Client: The target is an HK97 gp10 family phage protein: MAEAKIEGLSALVQKFNALKYTGPQIRSVVKKNGAELQQQTQKNMLEEYKGHYEGKKFVKPTGATRRSAAVEIKDNGMTAVVAPNTSYFPYLEYGTRFMEARPTLGPAFKRVSPIFIEDIKRIINES

The starting minibinder is: RLGAVLSVGPDGGLLMRLAPPEPPPAPPELARRRDDDDDDDDDDDEEEARRFRRDFERRQRRYQQKMQEEEEELYEDLVEAAR

This is the structural model for those sequences.
Amino acid sequence: MAEAKIEGLSALVQKFNALKYTGPQIRSVVKKNGAELQQQTQKNMLEEYKGHYEGKKFVKPTGATRRSAAVEIKDNGMTAVVAPNTSYFPYLEYGTRFMEARPTLGPAFKRVSPIFIEDIKRIINES
Amino acid sequence: RLGAVLSVGPDGGLLMRLAPPEPPPAPPELARRRDDDDDDDDDDDEEEARRFRRDFERRQRRYQQKMQEEEEELYEDLVEAAR
Repeated sequence: MAEAKIEGLSALVQKFNALKYTGPQIRSVVKKNGAELQQQTQKNMLEEYKGHYEGKKFVKPTGATRRSAAVEIKDNGMTAVVAPNTSYFPYLEYGTRFMEARPTLGPAFKRVSPIFIEDIKRIINES
Repeated sequence: RLGAVLSVGPDGGLLMRLAPPEPPPAPPELARRRDDDDDDDDDDDEEEARRFRRDFERRQRRYQQKMQEEEEELYEDLVEAAR
């Protein structure tokens, strides 16, 4: 973590302390963006996980990874987590020496994280 | 387990990251199999497993660094807006 983040964190904390009623608004933003992260990840999985051939037989995706990509809300509404739980998901996401990557969660995170930041900025500016 | 986290920290800090807790087990036979049955030398299988793991961990680190750089840009933008 860079030193500049520590200094910027202090400014952000001062701003939040001045916003007396941010808890429910923050929880709403976390819930909204967590749901969007789940939805976008699952959409990407439908698009990227097409199935493959094993010999002559076409094997369709099972859907297990997609179903396990459900958002979990933690820390009294302050944290949203999307973490698919199949053993092979990380290989799909990062690729291997034998298989090209099929990123789904990373692109969803890149899409949602700026929206999350903009939503937080609105809370700061409207207080 | 590989996951993505959106969080507002206890001190008002922001935490956005793709957080892989630990490397997964090697995939089933698909990633290791070049032919149907190749055996004779268990040392080759162990060396291939080590190569696979080293390569995967390198991909993981590269991906995480790229995501972290993008997160840092968003974080700096938020700090500037809070001034």

Where do they meet?

Consultant: The binder's first strand pairs with the target's strand at M78 to V82. Its second strand and long helix lie against target F109, F116 and I117, while its loops and helix surround target F89 to R97. All structures and outcomes here come from computation, not measurement.

Client: Do P27A and A81R together favour predicted binding or disfavour it?

Consultant: They disfavour it, so the start remains the running best. Binder P27's contact with target Y91 disappears, as does binder P24's hydrogen bond there. Arginine merely keeps alanine's contact with target K121. Loosening around Y91 or neighbouring positive charges could be responsible.

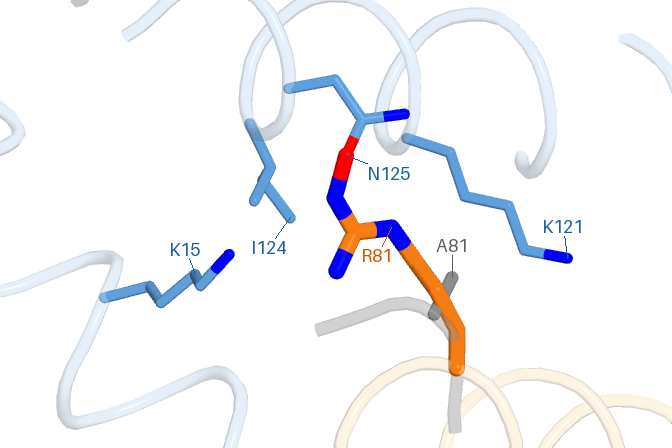
A81R near target K121 and I124, with the old side chain gray, the new orange and target residues blue. Only one of the repeated predictions is pictured each time, with dashes for its possible hydrogen bonds; only those that persist from model to model count as bonds in the text.

Client: What do M16I and E71R do to binding?

Consultant: They strengthen predicted binding, and both enter the running best. Isoleucine gives up target S113 but keeps F109, F116 and I117, a hydrophobic patch that plausibly suits it. Binder position 71 leaves target F109, which binder L18 now reaches. Neither mutation can be credited alone.

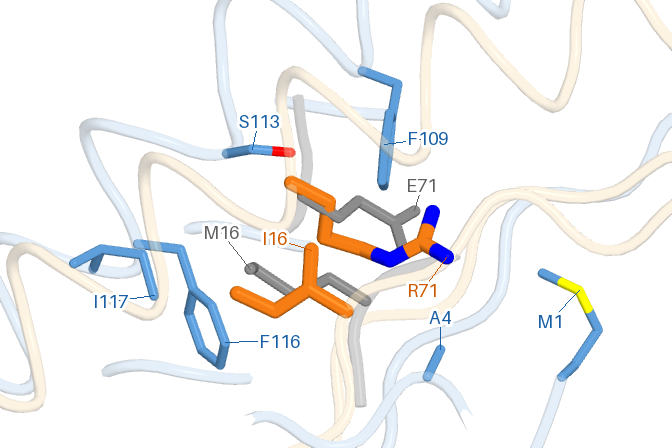
M16I and E71R with target A4, F109, F116 and I117.

Client: Is the design with I16A and R59Q an improvement?

Consultant: No, a large predicted regression. In the running best, I16 covers the hydrophobic patch and R59 hydrogen-bonds to the backbone of target Y94 and T96. Shorter side chains may sacrifice both, but this design cannot be placed reliably, so its contacts are unknown.

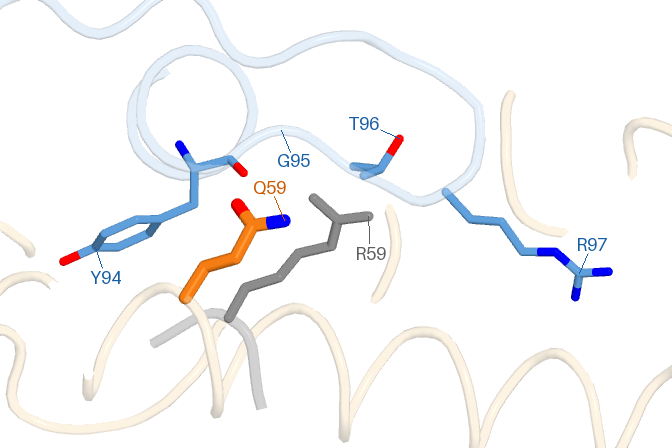
R59Q beside target Y94, G95 and T96.

Client: If we make L14V, do we lose affinity?

Consultant: No, we gain predicted affinity, and V14 is carried forward. Leucine rests against target F116, whereas valine only grazes L12, F116, I117 and I120. It may fit more comfortably, but the contacts don't explain the gain.

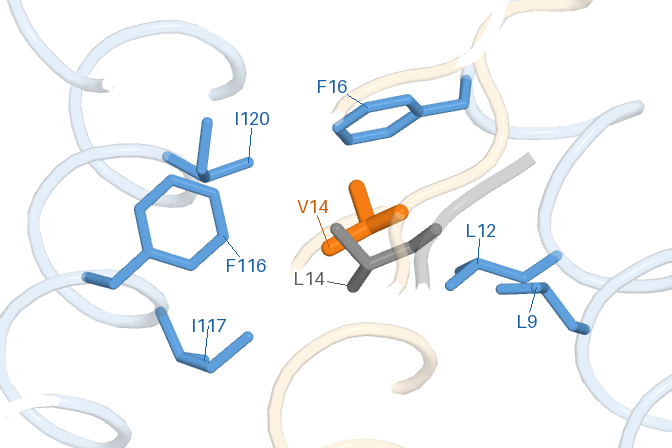
L14V among target L12, F116, I117 and I120.

Client: Is L74N favourable or unfavourable?

Consultant: Unfavourable, as modelled. Leucine lies against target S113, P114 and I117; asparagine keeps only the last two. A polar amide probably suits this largely nonpolar surface less well.

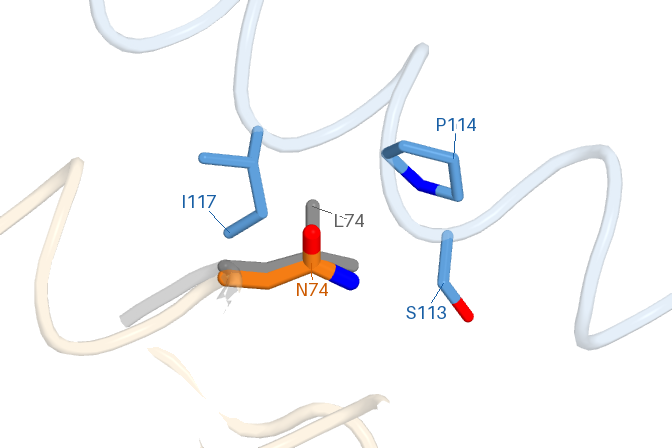
L74N against target S113, P114 and I117.

Client: Does R51Q favour binding or disfavour it?

Consultant: Neither, the prediction suggests, so R51 stays. Glutamine replaces a like-charge encounter with target R97 by a hydrogen bond, yet that attractive chemistry brings no clear benefit.

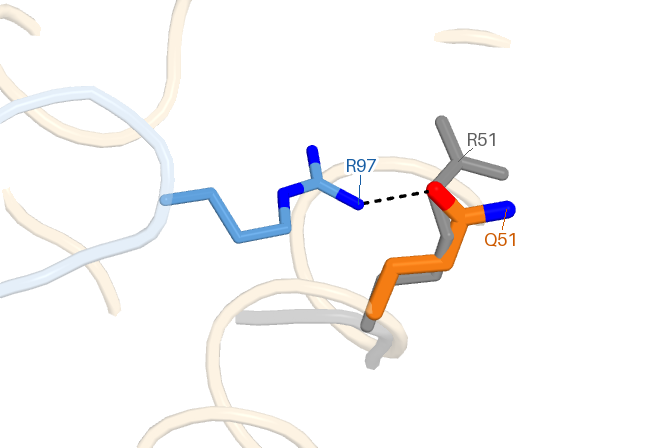
R51Q beside target R97.

Client: What does E72D do?

Consultant: Nothing notable; predicted binding holds steady. Neither acidic side chain makes a lasting target contact here, so shortening it probably matters little.

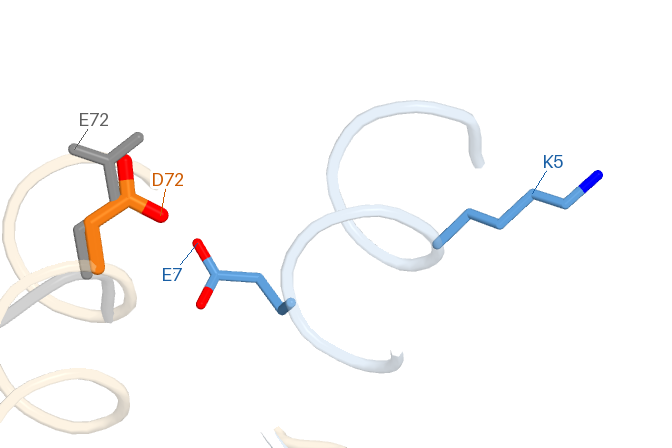
E72D near target K5 and E7.

Client: Does E72H represent an improvement?

Consultant: No; modelled binding is neither better nor worse. Histidine adds a hydrogen bond to target E7 that glutamate lacks, perhaps only replacing one to water. The binder keeps E72.

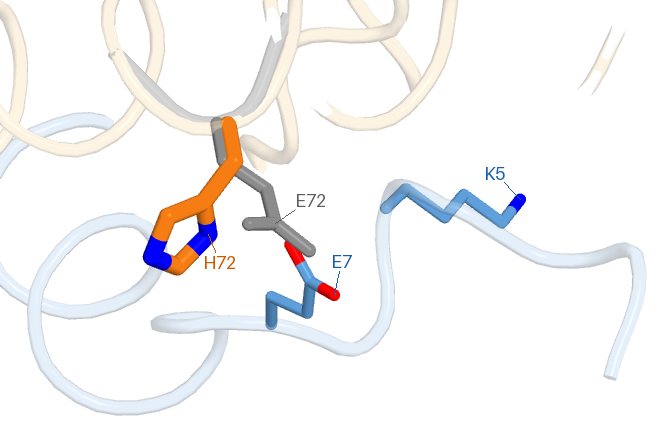
E72H near target K5 and E7.

Client: If we make L2Y and R59K, do we lose affinity?

Consultant: Yes, predicted affinity falls. Tyrosine keeps target F89, P90 and Y94 but loses E93, as does binder Y63. Lysine lacks arginine's hydrogen bonds to the backbone of target Y94 and T96. Either mutation could be responsible.

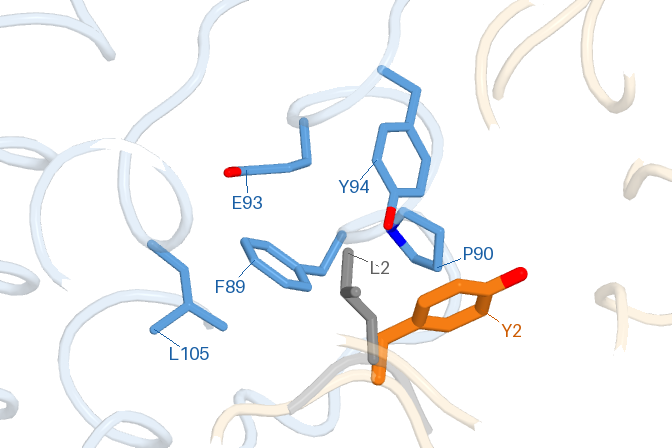
L2Y among target F89, P90, E93 and Y94.

Client: State whether G3A with P24N is favourable or unfavourable.

Consultant: Neither; the prediction looks neutral, and neither is kept. Alanine's methyl firms up glycine's faint contact with target A83, while asparagine meets target Y91 as proline does.

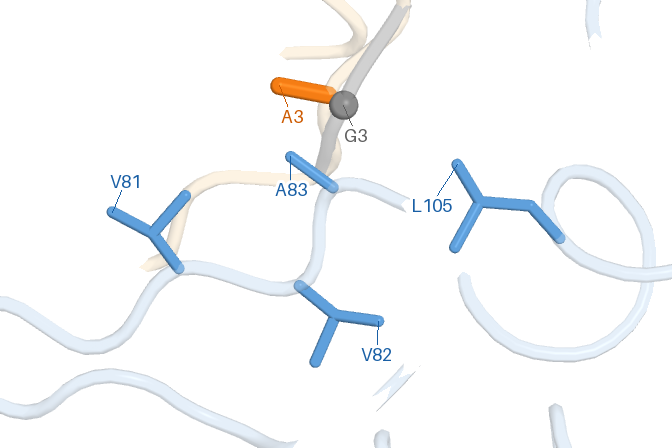
G3A beside target V82, A83 and L105.

Client: Do L6F and M67Y favour binding or disfavour it?

Consultant: They favour predicted binding, and both join the running best. Phenylalanine retains leucine's contacts with target N33, L37 and F116 and its backbone pairing with A80, adding F109, V112 and S113. Tyrosine retains methionine's contacts with target G106 and K110, adding P103 and P107. Both rings seem to fill available space, though their contributions cannot be separated.

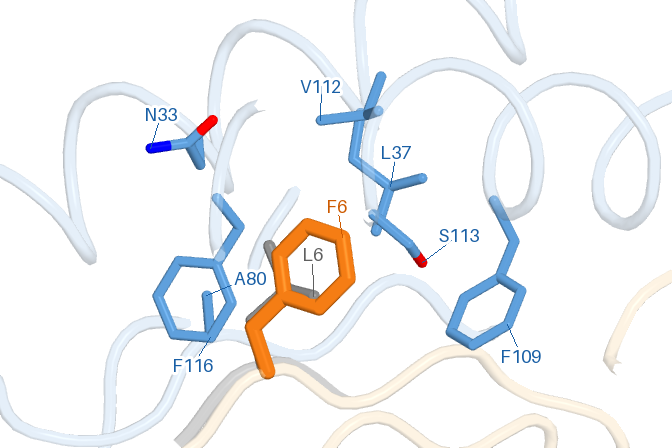
L6F among target L37, F109, V112 and F116.

Client: What do R51E and Y63R do?

Consultant: They weaken predicted binding. Glutamate only brushes target R97, which arginine lies against. At binder position 63, arginine reaches the backbone of target E93 and keeps Y94, but loses tyrosine's hydrogen bonds to the E93 side chain and G106 backbone. That lost bridge may be the cost.

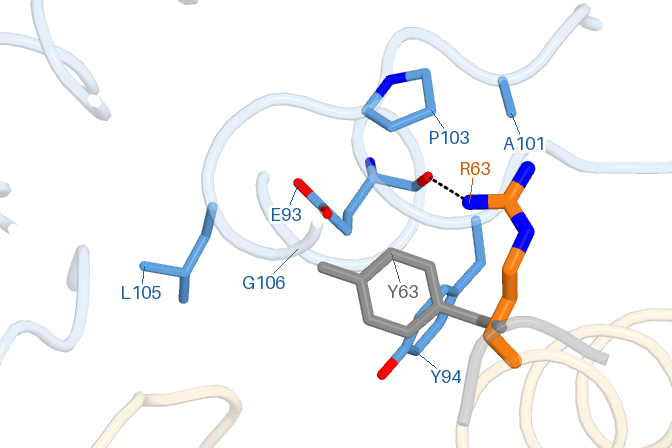
Y63R among target E93, Y94 and G106.

Client: Is R51E with F52L an improvement?

Consultant: No; computed binding is about the same, so neither is adopted. Glutamate leaves target R97, and leucine gives up phenylalanine's contacts with target Y91 and T96. Tolerance of R51E here points toward Y63R as the previous design's problem.

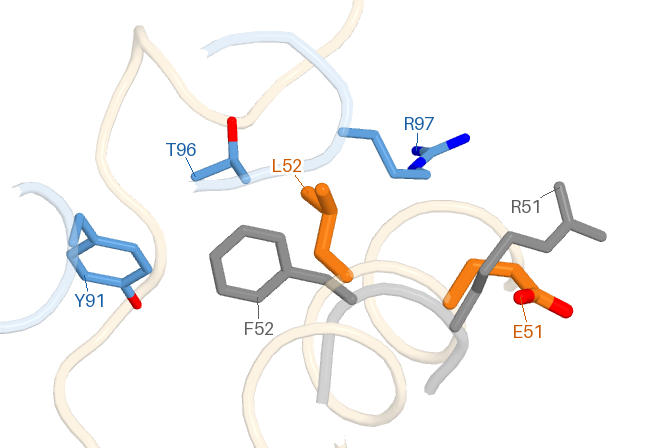
F52L and R51E near target Y91, T96 and R97.

Client: If we make A4M and Q60W, do we lose affinity?

Consultant: Yes, predicted affinity falls sharply. Methionine touches target L37, L105 and F109 just as alanine does, so its bulk may crowd the site. Tryptophan stays against target Y94 but loses glutamine's hydrogen bond. Binder P25, A26 and P28 also lose contacts with target Y91. No single cause is isolated.

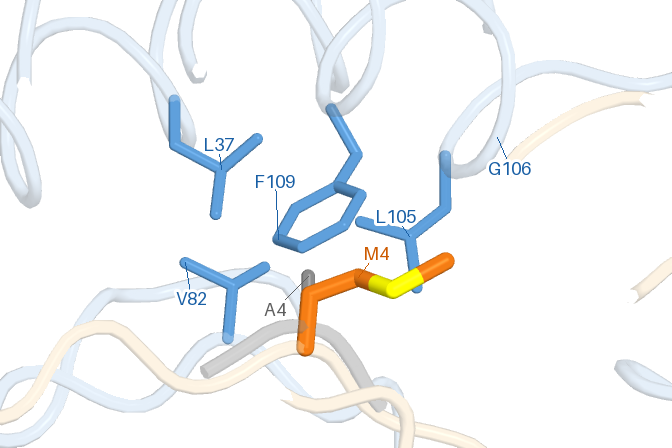
A4M among target L37, L105 and F109.

Client: Are A19R and E47R favourable or unfavourable?

Consultant: Neither; they look neutral in the prediction and are left out. Binder position 19 goes from no lasting contact to skimming target V81 and A83, and 47 stays unengaged. The same loop contacts with target Y91 vanish, so their loss alone probably doesn't explain the previous drop.

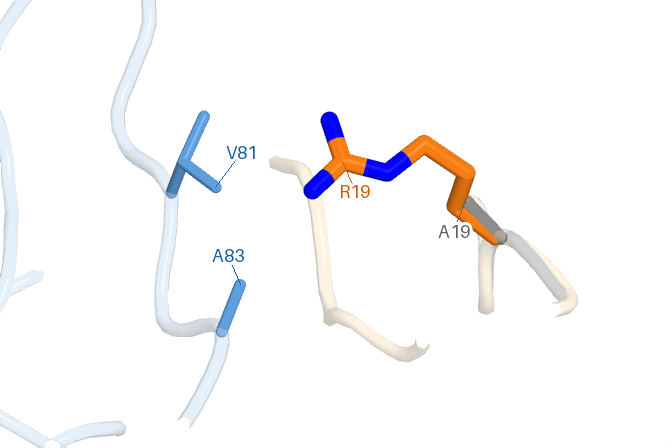
A19R near target V81 and A83.

Client: Do L2F and E69L favour binding or disfavour it?

Consultant: They disfavour it, as modelled. Phenylalanine reaches the same target residues as leucine, while E69L removes a salt bridge to target K110. The lost charge pair or the bulkier ring could account for it.

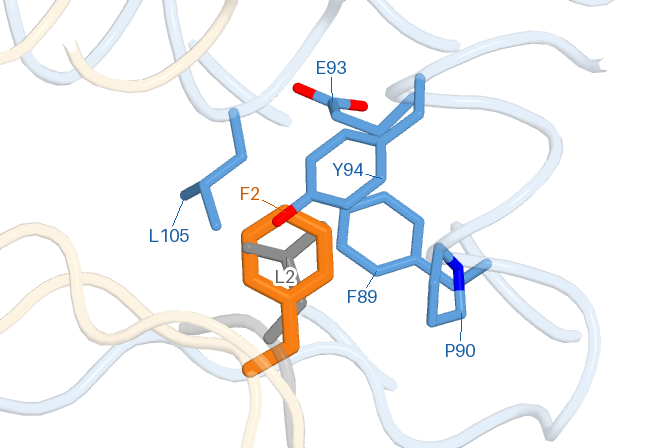
L2F among target F89, P90, E93 and Y94.

Client: What does G13A do?

Consultant: Nothing notable; expected binding holds steady, and glycine stays. Glycine sits at the fringe of target L9 and V13, and alanine only grazes L9.

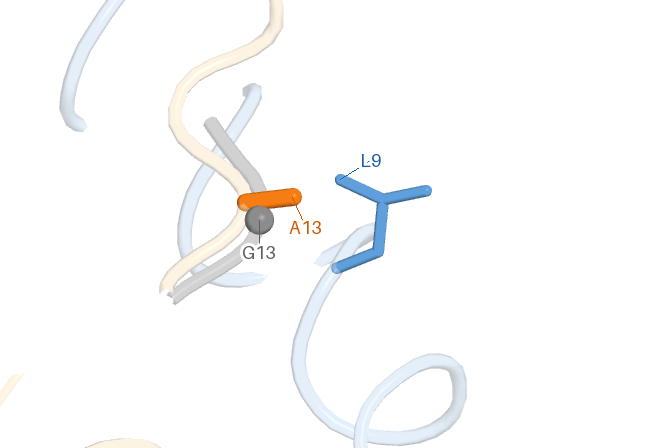
G13A near target L9.

Client: Is F52L alone an improvement?

Consultant: No; predicted binding is neither better nor worse, so F52 remains. Leucine again lets go of target Y91 and T96, suggesting those ring contacts are dispensable.

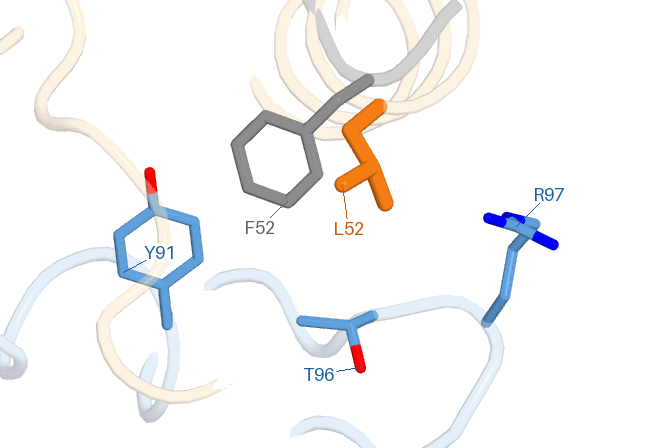
F52L near target Y91, T96 and R97.

Client: If we make G3A and D35H, do we lose affinity?

Consultant: No, predicted affinity is kept, though neither is carried forward. Alanine again settles against target A83, and binder position 35 has no lasting target contact before or after.

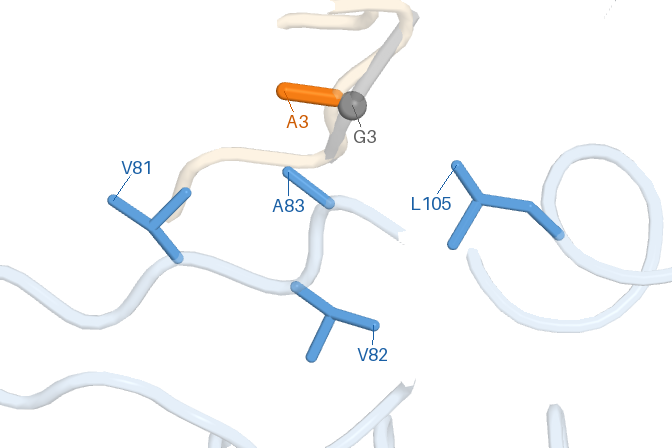
G3A beside target V81, V82 and A83.

Client: Which design is best overall?

Consultant: The one carrying L6F, L14V, M16I, M67Y and E71R, predicted to bind far better than the start, with a confidently modelled interface: RLGAVFSVGPDGGVLIRLAPPEPPPAPPELARRRDDDDDDDDDDDEEEARRFRRDFERRQRRYQQKYQEEREELYEDLVEAAR

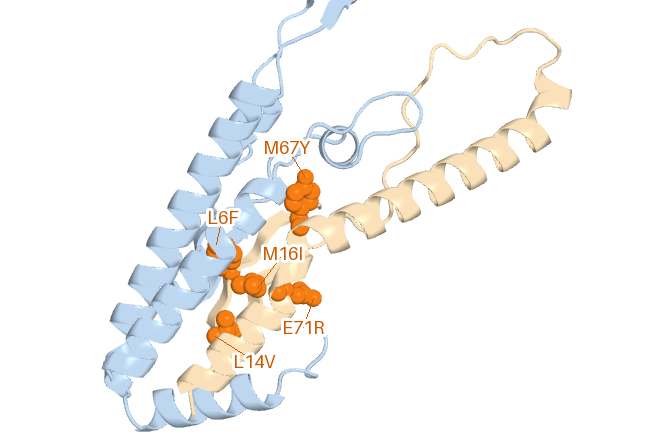
The final complex, with the target pale blue, the binder pale orange and side chains differing from the start as orange spheres.

Client: What does this target want from a binder?

Consultant: The predictions favour a paired strand and carefully sized hydrophobic side chains around target L37, F109, F116 and I117. On the binder, that means small A4, aromatic F6, branched V14 and I16, and nonpolar L74, with Y67 spreading over target P103 and P107. Around target E93 to T96, they favour keeping binder L2 and the hydrogen-bonding R59, Q60 and Y63, while acidic E69 pairs with target K110. Most of these preferences are inferred from paired mutations; only those at 14 and 74 are isolated.

They argue against asparagine at binder position 74 and, less certainly, shrinking 16 to alanine, enlarging 2 or 4, or disrupting those polar contacts. Extra hydrogen bonds from 51 or 72 bring no predicted gain.